The binder covers a patch of bacterial acylphosphatase where a helix lies beside the exposed edge of a β-sheet. It is a nanobody, and residues are numbered sequentially along each chain.

Target: MKEIKCKVSGKVQMVMFRDFVQRKARSLGLRGTVENLEDGSLEAVAQGKVEDLETLIEHLHKGPFLARVLRVDVSWREPNEEFQGFKIIY

Starting binder: QVQLVESGGGLVQAGGSLRLSCAASGRTFSTFTLGWFRQAQGKEREFVATITSDGITTYYTNSVKGRFTISRDDATNTVYLQMNSLKPEDTAIYYCAAREGPRLKGAISPSGYSYWGQGTQVTVSS

Structure prediction before any mutation:
């Protein structure tokens, strides 16, 4: 069980990216959150097995069809508290 | 087939900066995922940072996030680790590592890498 904090930069807001992340994370059984940041990037925090987290990161790298992902920064850490489900923060 | 040579290590005071370089010979790096690992005395080799072959995705271990930056220059077949705000716990031998292809699966484990440099010592004094 590990945790990742990801910052996704590029054309990543207003392209249904948060919905895309939530769907992929839920299908992988991951817990966490995704939100748009004021600087135009997207932040995802996810907890789960390393293999499933790596799969989520591959989805972030690609992004949904309308997005243009220029950068994905990932910090790997131990989880402090478990999240409940995978939620979009508005 | 690929030889990796690290440089840029040394002794530095806490709060200081170093830039590690890792140069490849033999083949171009453009298809390789590249990483930095470190090993402190008496400890296992641990993941520090990784960058994908296209340069888009970077991994960092949490203890170095915001302080260390990995980058690559495919024209010179070199990967860098810029280390800022160094702490004594960063003291270790730092190893450059390479693996073929763009995939990140297994990239935080030493076993995911096929090529390794000899290491360069970084010592951070208080």
């Amino acid at each position: 069980m590990k945790e990742i904090k990801c910052k996704v930069s590029g054309k990543v807001q207003m392209v249904m990216f948060r919905d895309f992340v939530q769907r992929k994370a839920r299908s992988l059984g991951l817990r966490g959150t995704v939100e748009n940041l004021e600087d135009g990037s997207l932040e995802a925090v996810a907890q789960g097995k390393v293999e499933d987290l790596e799969t989520l990161i591959e989805h972030l790298h690609k992004g949904p069809f309308l997005a243009r992902v220029l950068r994905v920064d990932v910090s790997w850490r131990e989880p402090n508290e478990e999240f409940q489900g995978f939620k979009i923060i508005y | 087939q690929v030889q990796l040579v690290e440089s840029g290590g040394g002794l530095v005071q806490a709060g200081g900066s170093l830039r590690l370089s890792c140069a490849a010979s033999g083949r171009t790096f453009s298809t390789f995922t590249l990483g930095w690992f470190r090993q402190a005395q008496g400890k296992e080799r641990e993941f520090v940072a990784t960058i994908t072959s296209d340069g888009i995705t970077t991994y960092y271990t949490n203890s170095v996030k915001g302080r260390f930056t990995i980058s690559r220059d495919d024209a010179t077949n070199t990967v860098y680790l810029q280390m800022n705000s160094l702490k004594p716990e960063d003291t270790a031998i730092y190893y450059c590592a390479a693996r073929e292809g763009p995939r990140l699966k297994g990239a935080i484990s030493p076993s995911g890498y096929s090529y390794w440099g000899q290491g360069t010592q970084v010592t951070v004094s208080s």

Every structure and outcome here is computed, and none is measured at the bench. At the start, CDR2 and the adjoining framework pair backbone to backbone with target V72, V74 and W76. Binder D54 and T57 hydrogen-bond to H61 on the target's helix, while CDR3 meets target E54. Each mutant is built on the incumbent, the best design so far, and compared with it.

After the swap of A to L at position 107 in CDR3, the binder is predicted to bind tighter. Leucine only grazes target E54, as alanine does, so the benefit probably comes from the loop resettling. Binder L104 now rests against target E58 and H61, and binder K105 against target T55, although binder T57 loses its hydrogen bond. This mutant becomes the incumbent.

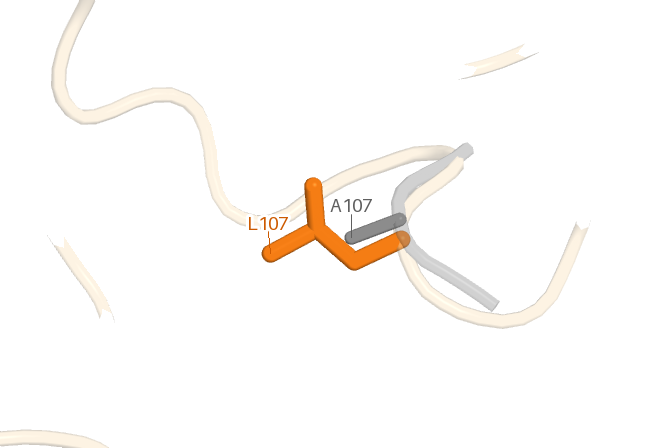
A to L at position 107, with the old side chain gray and the new orange; target residues, in close-ups that include them, are blue. Dashes in these pictures mark polar contacts in a single prediction; the text counts only contacts that most of the models share.

If the binder is given F to L at position 32 and K to H at position 105, it is expected to bind better. Position 32, in CDR1, makes no lasting contact either way. In CDR3, histidine keeps lysine's packing against target E54, T55 and E58 but hydrogen-bonds to the glutamates instead of the threonine. That plausibly suits this acidic helix, though neither swap is tested alone. Both carry forward.

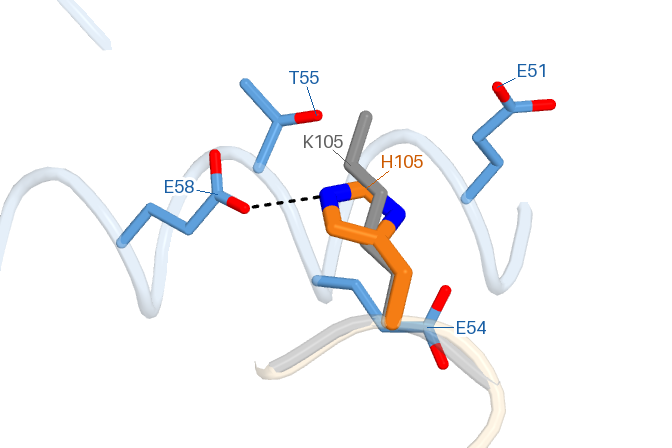
K to H at position 105, beside target E51, E54, T55 and E58.

The model says D to Q at position 54 in CDR2 greatly weakens the interface. Aspartate hydrogen-bonds to target H61, whereas the mutant cannot be placed reliably on the target. A short, negatively charged side chain may suit that histidine better than a longer, neutral one.

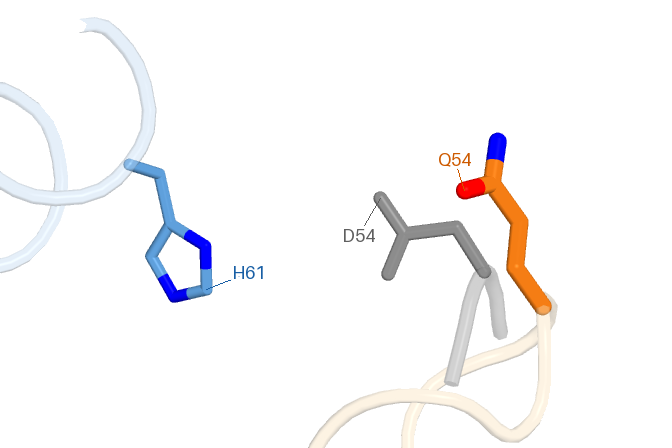
D to Q at position 54, near target H61.

Given T to I at position 58 and Y to W at position 59, both in CDR2, the mutant is expected to fall far short of the incumbent. Isoleucine keeps the backbone pairing but has no hydroxyl to bond with target D73. Tryptophan touches target I57, V74 and W76 as tyrosine does, and binder H105 stops packing against target E58. The lost bond, the bulkier ring or both could be responsible.

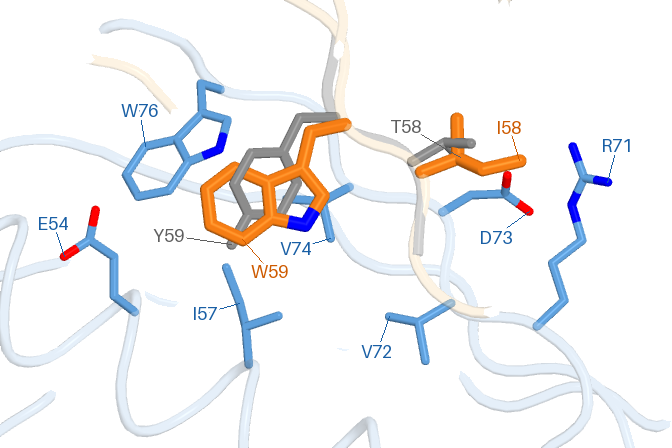
T to I at position 58 and Y to W at position 59, with target residues including I57, D73, V74 and W76.

After H to L at position 105, the binder is predicted to bind more loosely. Leucine still lies against target E54 and E58 but gives up the side-chain hydrogen bonds to them and the contact with target T55. New bonds from the backbone of binder L104 and L107 to those glutamates apparently do not replace a polar side chain.

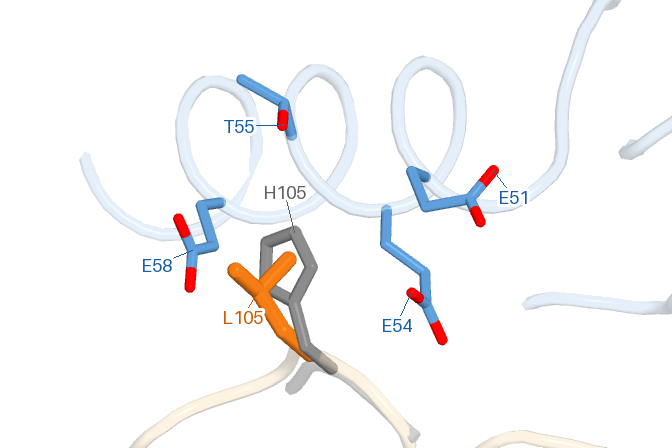
H to L at position 105, beside target E51, E54, T55 and E58.

If the binder takes I to M at position 108 in CDR3, it is expected to bind much worse. Isoleucine sits against target V50 and W76, while methionine keeps only the tryptophan. A compact, β-branched side chain may bridge helix and strand better than a flexible one.

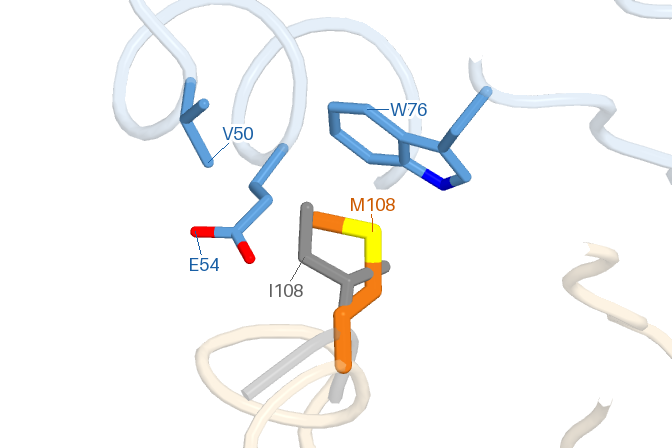
I to M at position 108, with target V50, E54 and W76.

By the model's estimate, I to L at position 56 in CDR2 weakens the interface. The backbone bond to target V72 survives, but the packing against target H61 and R71 goes. Among other shifts, binder D54 loses its bond to target H61 as binder T57 regains one. Since the two side chains are isomers, shape seems to be the issue.

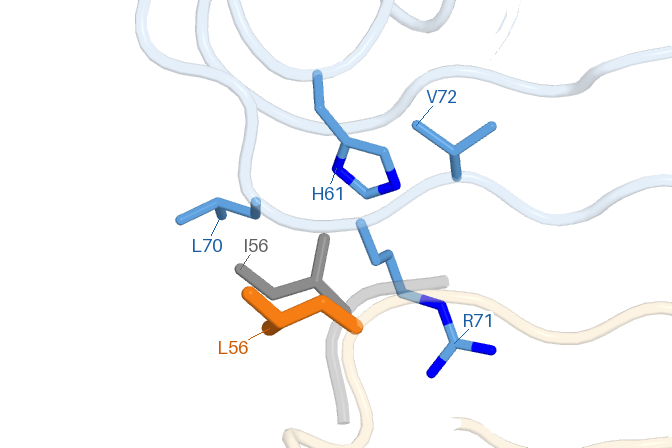
I to L at position 56, with target H61, L70, R71 and V72.

Given I to L at position 108, the mutant is expected to trail the incumbent by a wide margin. No dependable arrangement of the complex emerges, so the fate of the contacts with target V50 and W76 is unknown. Together with methionine, this suggests that hydrophobicity alone is not enough here.

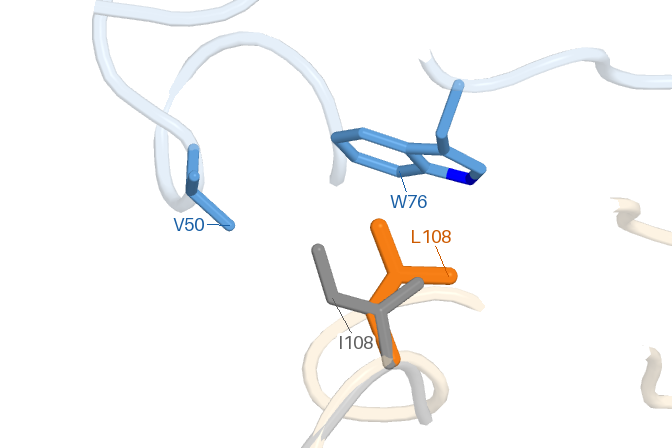
I to L at position 108, laid onto the incumbent's pose beside target V50 and W76.

After G to S at position 106 in CDR3, the predicted binding is far looser. Glycine's backbone hydrogen-bonds to target E54, and with serine the binder's placement becomes uncertain. Perhaps there is no room for a side chain, or the loop needs a bend that glycine makes most easily.

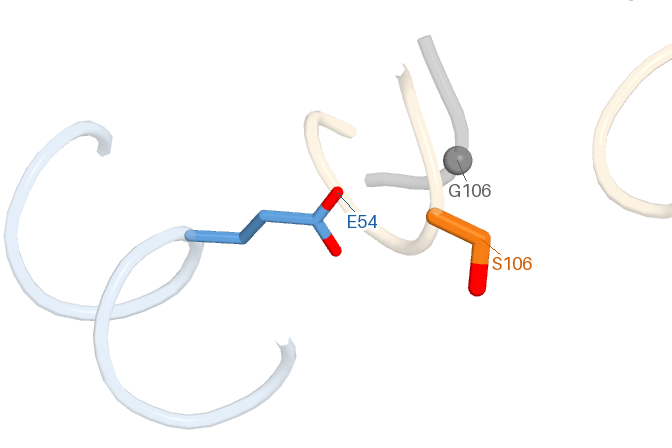
G to S at position 106, next to target E54.

If the binder is given H to P at position 105, it is expected to bind far worse. The modelled complex is too uncertain to read contacts from. Proline cannot donate histidine's hydrogen bonds to target E54 and E58, and its ring may also distort the loop.

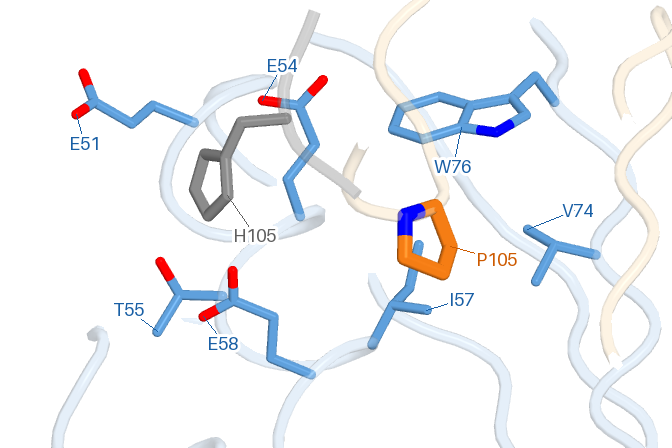
H to P at position 105, laid onto the incumbent's pose with target residues including E51, E54, T55 and E58.

The model says Y to R at position 59 severely weakens the interface. Tyrosine lies against target I57, V74 and W76, a hydrophobic patch between helix and strand. The mutant finds no convincing fit, plausibly because burying a charge there is costly.

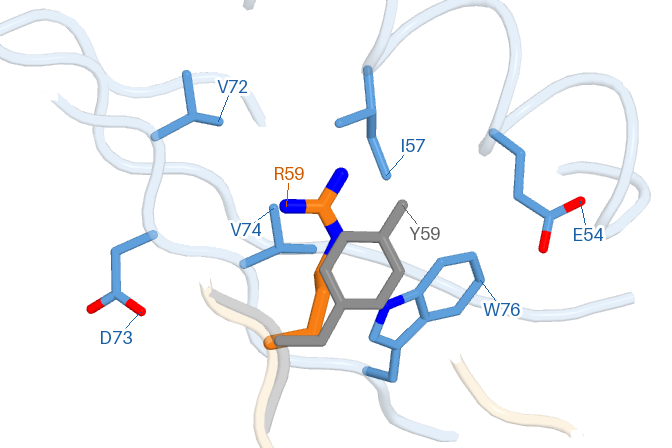
Y to R at position 59, laid onto the incumbent's pose with target residues including I57, V74 and W76.

Given I to T at position 56 and T to N at position 58, predicted binding falls far below the incumbent's. Asparagine preserves the backbone pairing and the bond to target D73. The smaller threonine at 56 loses the packing against target H61 and R71, and binder D54 again loses its bond to that histidine. The resemblance to leucine at 56 points to this position, but asparagine may share the blame.

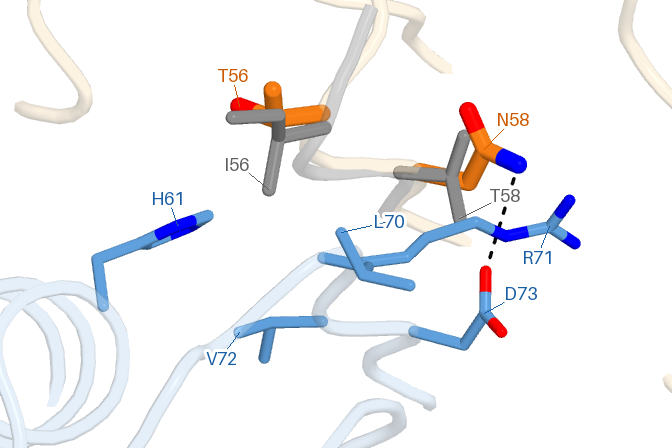
I to T at position 56 and T to N at position 58, with target H61, L70, R71, V72 and D73.

After T to V at position 57 in CDR2, the binder is predicted to bind tighter. In the incumbent, threonine touches target V72 and no longer bonds to target H61. Valine puts a methyl in place of the hydroxyl and packs against both residues, which seems to outweigh binder H105 losing its packing with target E58. The swap is kept.

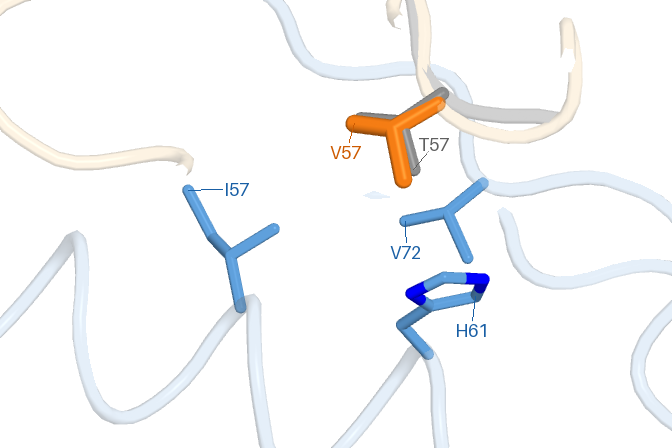
T to V at position 57, with target I57, H61 and V72.

If the binder takes H to R at position 105, it is expected to bind about as well as before. Arginine turns the hydrogen bonds with target E54 and E58 into salt bridges and also bonds to target T55 and the backbone of target E51. However, binder I108 slips off target V50, which may cancel the gain. Histidine stays.

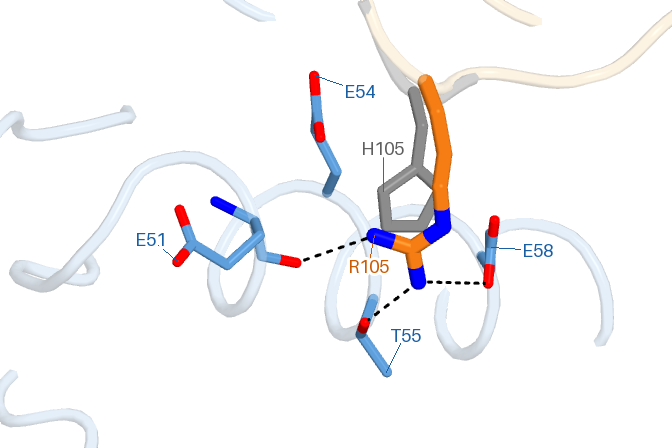
H to R at position 105, beside target E51, E54, T55 and E58.

In the model, D to Y at position 54 weakens the interface sharply. The large ring only brushes target H61, where aspartate makes a hydrogen bond. In the binder's framework, Y60 loses its packing and K65 its salt bridge with target D73, so the disturbance seems to travel along the paired strand.

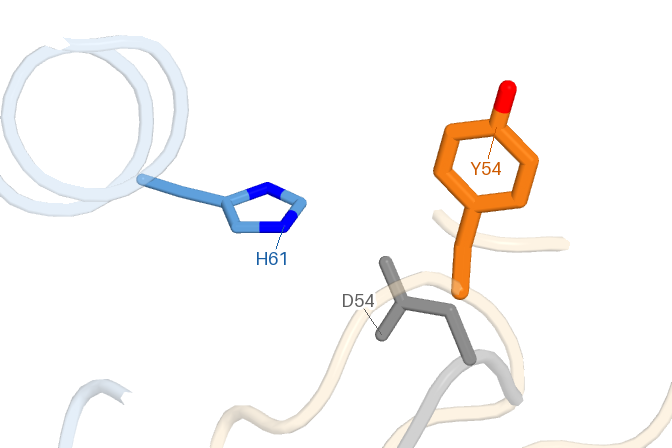
D to Y at position 54, near target H61.

Given D to G at position 54 and L to Y at position 104, the mutant is expected to fall far short of the incumbent. Glycine loses hold of target H61, and the same framework contacts with target D73 disappear. In CDR3, tyrosine stays against target E58 and gains packing and a hydrogen bond with target H61, but lacks leucine's contact with target I57. Losing aspartate fits the other results at 54, although tyrosine's share cannot be separated.

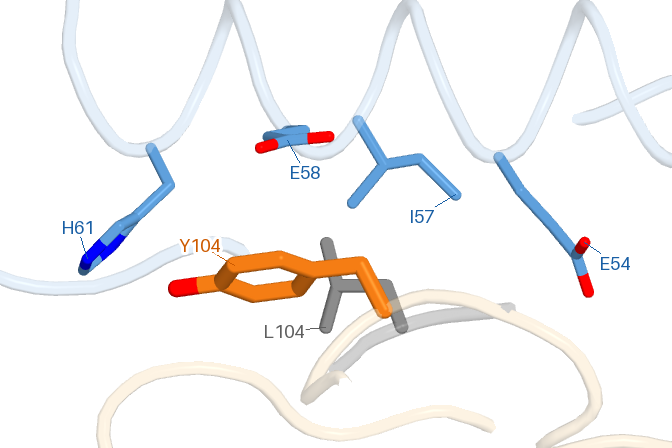
L to Y at position 104, with target E54, I57, E58 and H61.

After V to D at position 57, the binder is predicted to bind far more loosely. Valine nestles against target H61 and V72, while the mutant has no trustworthy position on the target. A carboxylate probably pays too much to shed water beside that target valine.

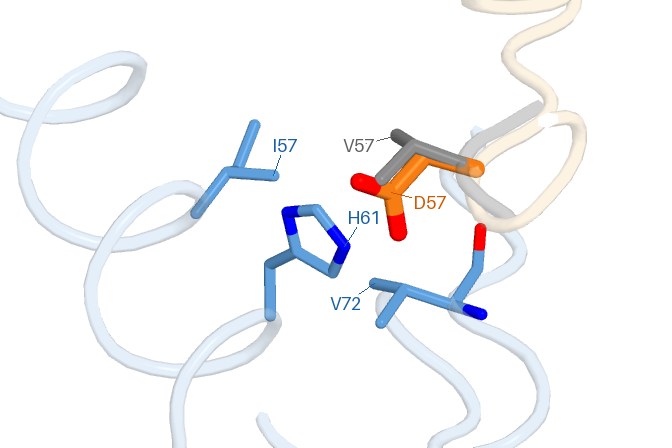
V to D at position 57, laid onto the incumbent's pose with target I57, H61 and V72.

The best design overall carries F to L at position 32, T to V at 57, K to H at 105 and A to L at 107. Its interface is modelled with confidence, and it is predicted to bind far better than the starting nanobody.

Final binder: QVQLVESGGGLVQAGGSLRLSCAASGRTFSTLTLGWFRQAQGKEREFVATITSDGIVTYYTNSVKGRFTISRDDATNTVYLQMNSLKPEDTAIYYCAAREGPRLHGLISPSGYSYWGQGTQVTVSS

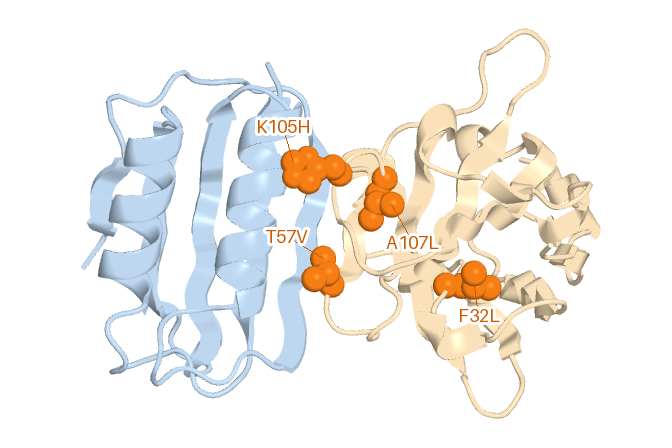
The whole final complex, with the target pale blue, the binder pale orange and side chains that differ from the start as orange spheres.

For this target, the predictions favor a binder whose positions 56 to 62 pair with the exposed strand, with binder T58 and K65 engaging target D73. Around target H61 they favor aspartate at binder position 54, isoleucine at 56 and nonpolar valine at 57. Between helix and strand they favor tyrosine at 59 and isoleucine at 108. Facing the acidic helix, they prefer a side chain at 105 that bonds to the glutamates, such as histidine or arginine, followed by glycine at 106 and leucine at 107. They argue against aspartate at 57, arginine at 59, leucine or proline at 105, and even conservative replacements for the isoleucines at 56 and 108.